# Redesigning a minibinder against a Streptomyces DUF6415 protein

The target is a DUF6415 family natural product biosynthesis protein from Streptomyces.

Target sequence: MTSTPPEAAATQGPDVPPDGDQRPVDVETIRASIAEAHRLRGLAATDAELLDVTAALRGHIAVLLPDVQAATDELWHGSLEWSRRSGRLSGIRAQCDQKVGAGKLASYVQVNQLQRDCEWLLTDYEARQK

Starting binder: SAEEVLRELKRELRRLFREAEKEIDRLERLSGGEDEERREVKRRIEKLLEEVFELQEKIDDKAEEGFSPEDYRSFRRFA

The two are predicted to dock like this:
């Protein structure tokens, strides 16, 4: 009679960091979201379209932001370039923390800024992949 | 100075946003029966949005000139 208890799920102790997800950034999907945001600049965009692209852009920014921040942190912290990039990254974080704006006008403006932020991050990411 | 430019751009952006809000409120009051005026109000709102988007671009371009993080972050909030 073999008694093999099911292997209990290993308890994640404090010494096992969650650092194993290094999936490549899906540049094509990010570019598609940027293009969609650009297409939705007119008053004909639906609320659902604006909400969907807002969520997509925020997700893309969340994926890109740690990479761009890490590259920025490697610069000399007294340099003008570090200061400029840190300012832009601070603005991007603040934009992503904002609630979805009430009303259609606020949504258009927010989508446009998110698209510009996402494109800036993607451009930096792509420049460092070459 | 870059801070003075940022403050001026923020003032203009707030002004345009409020103007567009007034036109949207006007459009809601015109429902039905006033097709020509409704089209004109929509055209004005679209023009105002184009101006807002142009200002957003100008502010991002100025960020490459070293805007302080505080000023840049403050600009991103409309609410």

All structures and binding outcomes here are computational predictions, not measurements.

## Round 1: Gln56 to Asn, Asp60 to Gln, Arg77 to Asn

What follows from these swaps in the binder's second and third helices?

Computed binding goes down sharply. Asp60's salt bridges to the target's Arg88 and Arg116 vanish with its charge, and the shorter Asn56 trades hydrogen bonds to target Val109 and Asn112 for one to Gln113. The starting design remains the incumbent.

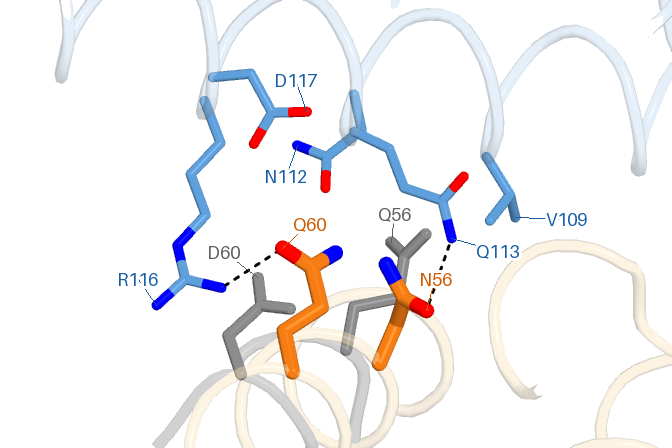
Asp60 to Gln and Gln56 to Asn near Asn112, Gln113 and Arg116, with old side chains gray, new ones orange and target residues blue. Dashes in these pictures mark polar contacts in a single prediction; the text goes by what most predictions agree on, which may be fewer bonds.

## Round 2: Ala20 to Leu, Phe53 to Leu, Glu64 to Ala

How do two leucines and an alanine fare in helices 1 and 2?

Computed binding goes down steeply. Phe53's ring spans the target's Arg41, Tyr108 and Asn112, whereas leucine reaches only Asn112. Ala64 loses a backbone hydrogen bond to target Arg84, while Leu20 keeps its predecessor's contact.

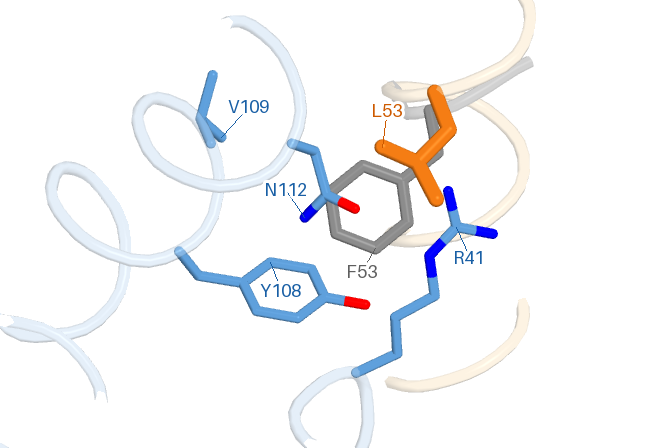
Phe53 to Leu beside target Arg41, Tyr108 and Asn112.

## Round 3: Phe17 to Tyr, Arg77 to Ser

What comes of changing helices 1 and 3 together?

Computed binding goes up, making this the incumbent. Tyr17 still nestles against the target's Leu105, Ala106 and Val109, and adds a hydrogen bond to Ala106's backbone. That may help, though Ser77, replacing an arginine that only grazed the target, could also contribute.

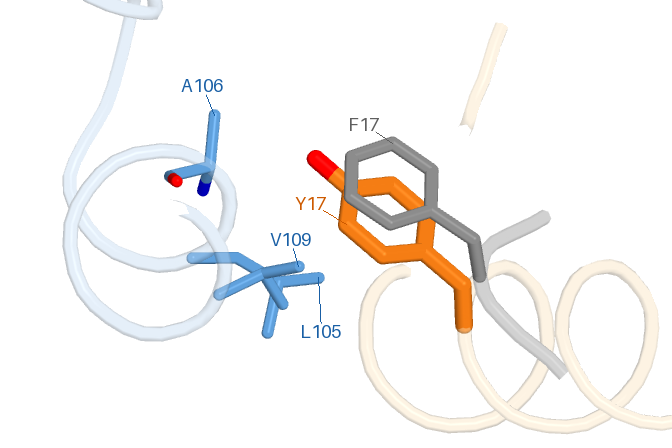
Phe17 to Tyr beside target Leu105, Ala106 and Val109.

## Round 4: Ala20 to Glu, Leu49 to Val

Can helix 1 take an acid while helix 2 takes a valine?

Computed binding goes far down, and no reliable pose emerges. Both original residues touch the target's Leu105, so added charge and shortened reach may disrupt that hydrophobic patch.

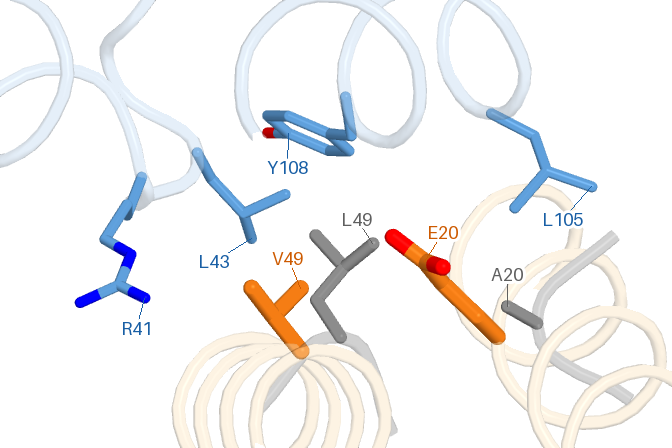
Leu49 to Val and Ala20 to Glu, with target Leu105 and Tyr108.

## Round 5: Leu49 to Ile, Glu57 to Phe, Tyr72 to Phe

How do these hydrophobic replacements in helices 2 and 3 perform?

Computed binding goes down. Ile49 and Phe57 keep their partners, but Phe72 lacks the hydroxyl that bonded to the target's Arg88. The binder's Asp60 also loses its salt bridge to that arginine.

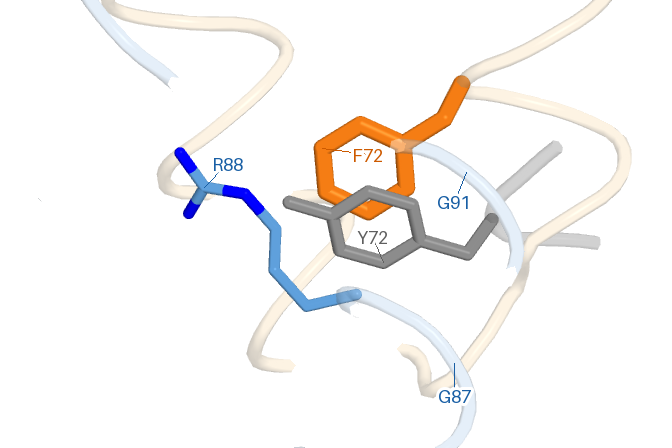
Tyr72 to Phe beside target Gly87 and Arg88.

## Round 6: Lys42 to Phe, Arg76 to Leu

What happens when helices 2 and 3 each give up a positive charge?

There is a large move down in computed binding. Phe42 still touches the target's Leu43, but Leu76 forfeits a salt bridge to target Asp117 and a hydrogen bond to Gly91. The binder's Tyr72 and Arg73 lose hydrogen bonds too.

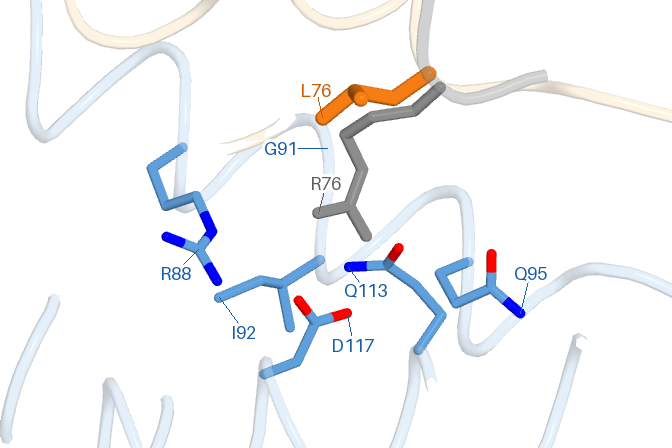
Arg76 to Leu near target Gly91, Gln113 and Asp117.

## Round 7: Tyr17 to Asn, Phe53 to Leu, Arg73 to Gly

What does a smaller residue in each helix do?

It sends computed binding far down. On the target, Asn17 retains only Leu105, Leu53 only Asn112, and Gly73 gives up a hydrogen bond to Ser90. The missing rings probably leave hydrophobic surface uncovered.

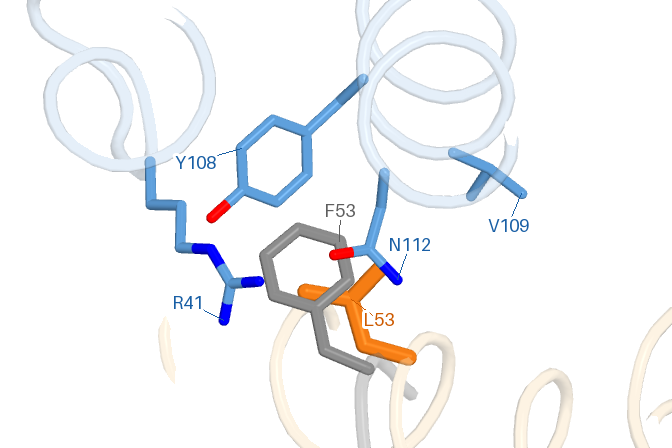
Phe53 to Leu near target Arg41, Tyr108 and Asn112.

## Round 8: Lys42 to Trp, Glu57 to Arg, Asp61 to Glu

How does helix 2 respond to three larger side chains?

Computed binding goes down heavily. Trp42 leaves the target's Leu43, as do the binder's Ile45 and Glu46. Arg57 puts positive charge against target Arg116, a likely repulsion, and Glu61 finds no lasting partner.

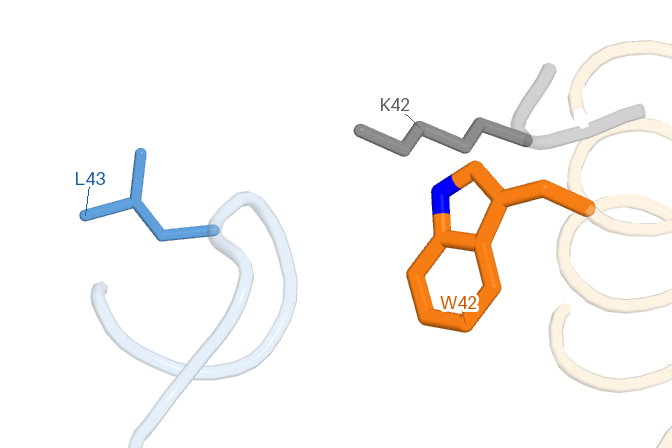
Lys42 to Trp, with target Leu43.

## Round 9: Leu13 to Ala, Phe67 to Ala, Arg76 to Ala

What about alanines in helix 1, a loop and helix 3?

Computed binding goes up, and all three enter the incumbent. Position 13 has no steady contact either way, Ala67 loses a backbone hydrogen bond to the target's Ser83, and Ala76 abandons target Asp117. Removing Arg76 may ease repulsion from target Arg88, yet leucine removed that charge too, so the contacts do not settle the cause.

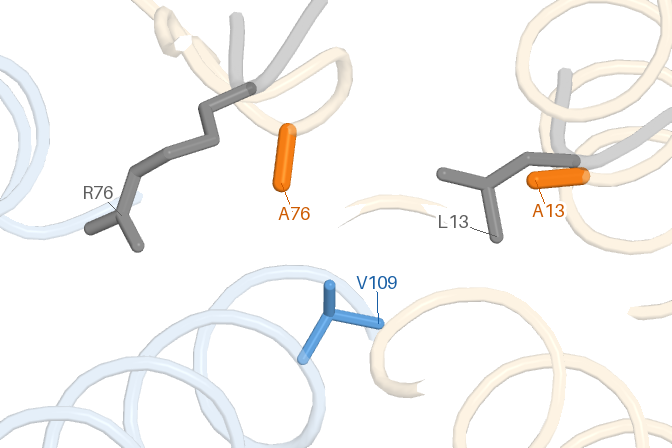
Arg76 to Ala and Leu13 to Ala, with target Val109.

## Round 10: Leu49 to His, Glu64 to Gln, Ala76 to Pro

Where do these swaps in helices 2 and 3 lead?

Computed binding ends up far down. His49 brings polarity against the target's Leu105 and Tyr108, and Gln64 loses the salt bridge Glu64 now makes with target Arg88. Pro76 may also distort its helix.

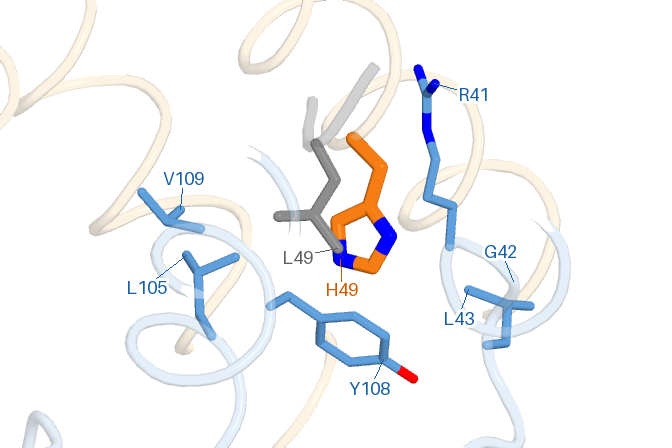
Leu49 to His beside target Leu105 and Tyr108.

## Round 11: Ile24 to Val, Glu46 to Asp, Phe53 to Met

Do these modest changes to helices 1 and 2 matter?

Computed binding goes down. Val24 holds on to the target's Leu105, but the shorter Asp46 loses a hydrogen bond to Leu43's backbone. Met53, like leucine, misses target Tyr108, suggesting that this spot favors a ring.

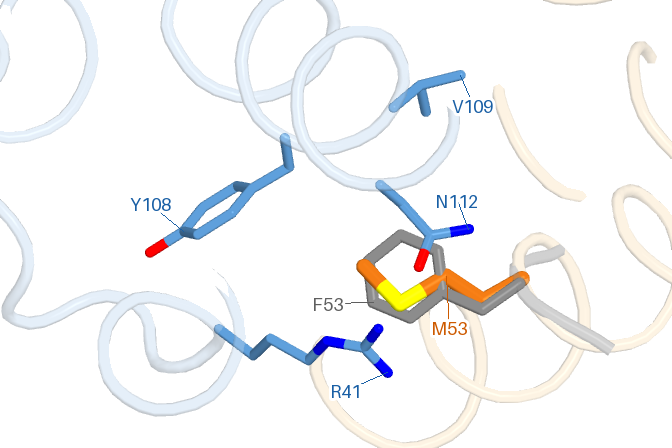
Phe53 to Met beside target Arg41, Tyr108 and Asn112.

## Round 12: Lys42 to Val, Glu57 to Phe, Phe78 to Leu

How does this trio in helices 2 and 3 compare with the incumbent?

Computed binding is down by a wide margin. The smaller Val42 and Leu78 lose the target's Leu43 and Val109, respectively. Phe57 stays against target Arg116, but the salt bridge from the binder's Asp60 to Arg88 breaks again.

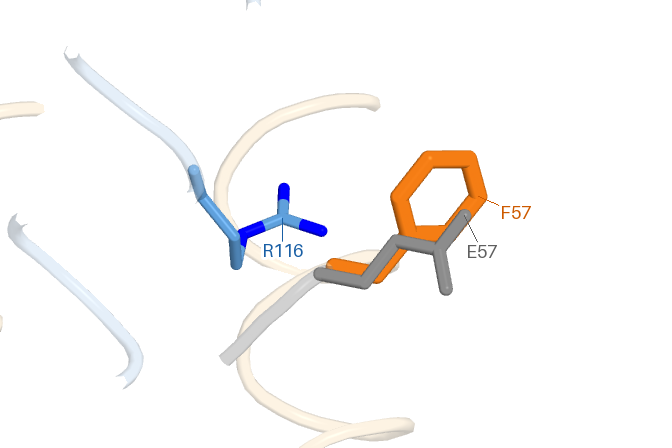
Glu57 to Phe beside target Arg116.

## Round 13: Gln56 to Leu, Pro69 to Ser, Tyr72 to His

What results from one swap in helix 2 and two in helix 3?

Computed binding goes down. Leucine cannot reproduce Gln56's hydrogen bonds to the target's Val109, Asn112 and Gln113. His72 leaves the surface around target Gly87 and Arg88, and Ser69 loses an already faint contact.

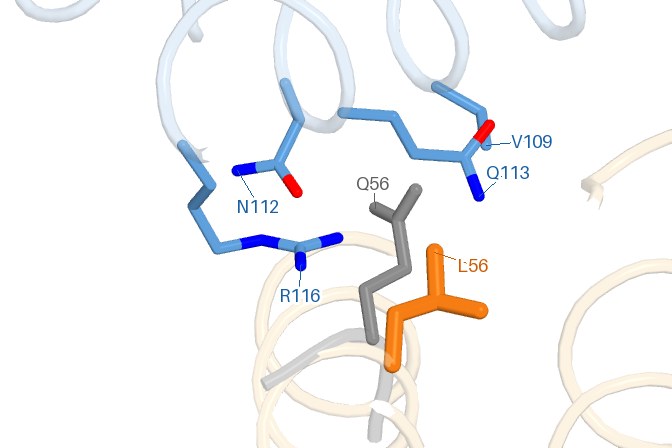
Gln56 to Leu near target Val109, Asn112 and Gln113.

## Round 14: Asp61 to Ala, Glu64 to Lys

What if two acids late in helix 2 are replaced?

Computed binding goes down markedly. Asp61 only brushed the target's Arg116, but Glu64 paired with target Arg88. Lys64 bonds to Arg84 through the backbone, yet its charge probably suits this arginine-rich surface poorly.

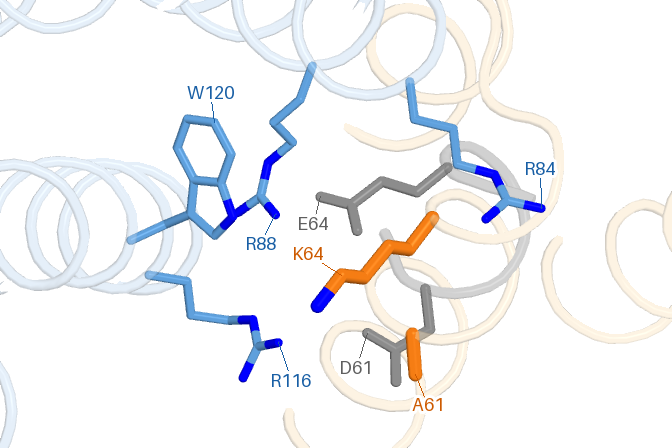
Glu64 to Lys and Asp61 to Ala near target Arg84, Arg88 and Arg116.

## Round 15: Tyr17 to Gly, Ala20 to Ser, Glu64 to Pro

How do glycine, serine and proline behave in helices 1 and 2?

They take computed binding a long way down, and the pose shifts. Gly17 loses all of tyrosine's contacts, Ser20 scarcely meets the target's Leu105, and Pro64 cannot pair with target Arg88.

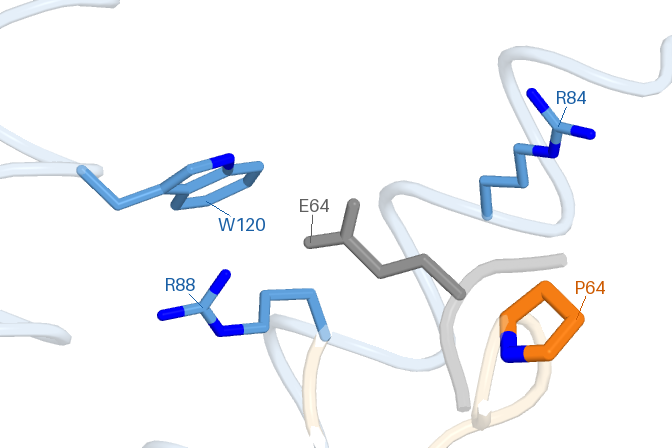
Glu64 to Pro near target Arg84 and Arg88.

## Round 16: Glu37 to Ala, Lys47 to Glu, Asp60 to Leu

What is the effect of rearranging charges along helix 2?

Computed binding goes down sharply. Positions 37 and 47 have no steady target contact before or after, which points to Leu60. It still touches the target's Arg116, but both salt bridges are gone.

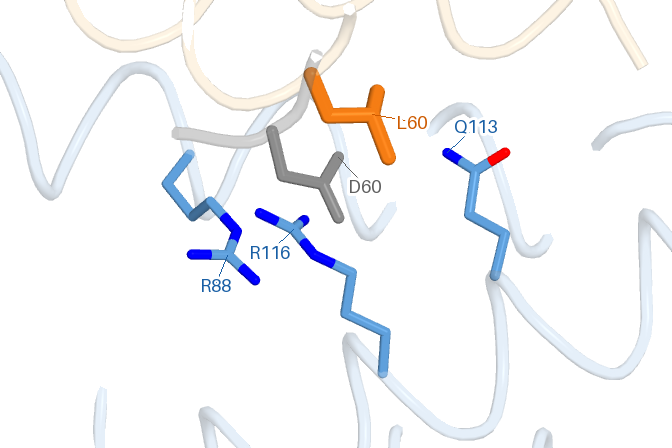
Asp60 to Leu near target Arg88, Gln113 and Arg116.

## Round 17: Leu49 to Phe, Asp60 to Ser, Ser74 to Thr

How do a ring and two hydroxyl-bearing residues fare in helices 2 and 3?

Computed binding is far down. Phe49 newly reaches the target's Leu43 and Thr74 reaches target Gln113, but Ser60 makes no salt bridges. Extra contacts apparently cannot replace that charge, though the ring may also fit badly.

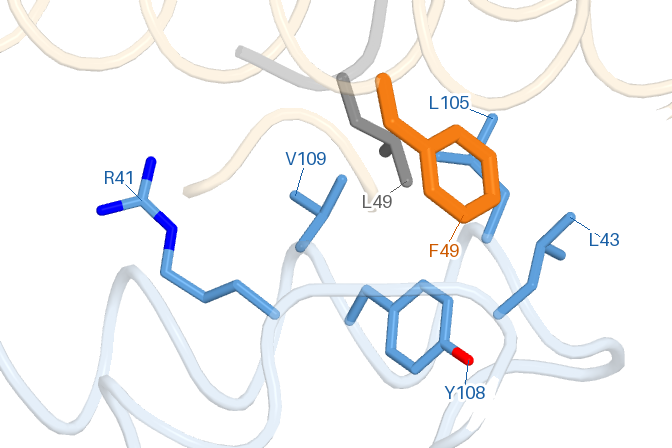
Leu49 to Phe among target Leu43, Leu105 and Tyr108.

## Round 18: Ala20 to Gly, Ile24 to Val, Ala79 to Val

What happens when helix 1 is trimmed and the last residue enlarged?

Computed binding goes up, and these swaps join the incumbent. Val79 gains the target's Ala106 and Val109. Gly20 hardly touches target Leu105, but Val24 adds Lys104, and the binder's Glu21 hydrogen-bonds to the backbone of both. Smaller side chains may let helix 1 settle closer, though no swap can be credited alone.

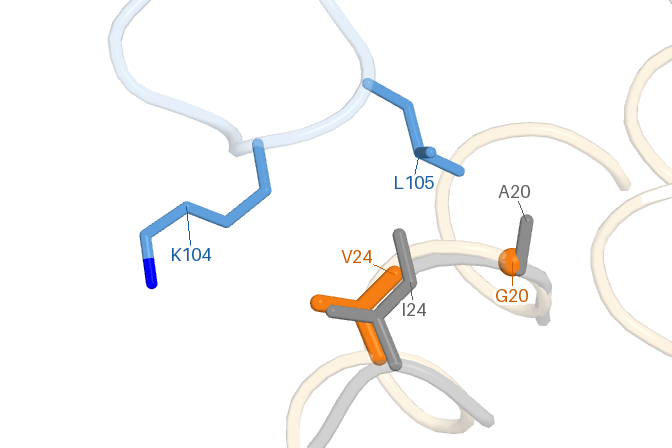
Ile24 to Val and Ala20 to Gly beside target Lys104 and Leu105.

## Round 19: Glu21 to Gln, Glu46 to Leu, Tyr72 to Thr

What does one swap in each helix bring?

Computed binding holds about level, so the incumbent stays. Gln21 loses its backbone partners on the target, Leu46 keeps target Leu43, and Thr72 hydrogen-bonds to Gly87's backbone. New contacts from the binder's Ser74 and Phe75 may offset the losses.

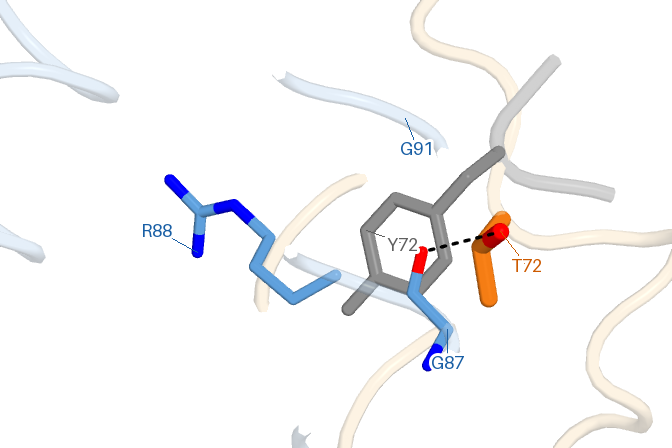
Tyr72 to Thr near target Gly87 and Arg88.

## The final design

The best design combines the swaps from rounds 3, 9 and 18. Its computed binding is far up from the start, and its interface is confidently predicted.

Final binder: SAEEVLRELKREARRLYREGEKEVDRLERLSGGEDEERREVKRRIEKLLEEVFELQEKIDDKAEEGASPEDYRSFASFV

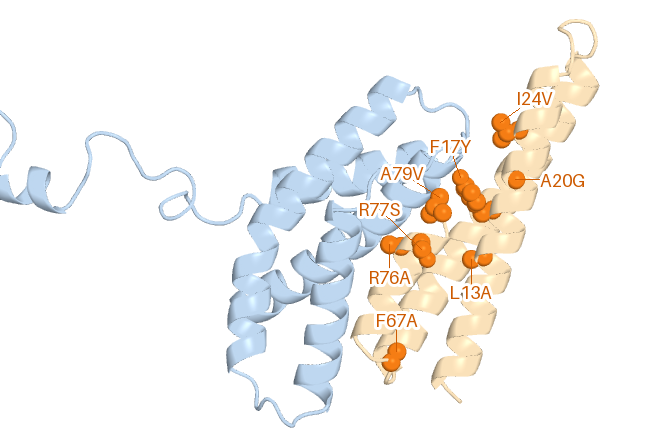
The final complex, with the target pale blue, the binder pale orange and side chains that differ from the start as orange spheres.

## What this target wants

Since swaps always come in groups, these preferences are inferences. The predictions favor hydrophobic cover over the target's Leu105, Ala106, Tyr108 and Val109, supplied by the binder's Tyr17, Val24, Leu49, Val52, Phe53, Phe78 and Val79. Rings suit positions 17 and 53, leucine suits 49, and small residues suit 20 and 76.

They also favor acids facing the target's arginines, especially the binder's Asp60 between Arg88 and Arg116, with Glu64 nearby. The binder's Gln56 offers the reach and amide group to bond with target Val109 and Asn112, while Glu21 and Tyr72 appear more replaceable.

The predictions argue against neutralizing position 60, placing positive charge at 57 or 64, removing the rings at 17 and 53, or putting proline into the contacting helices.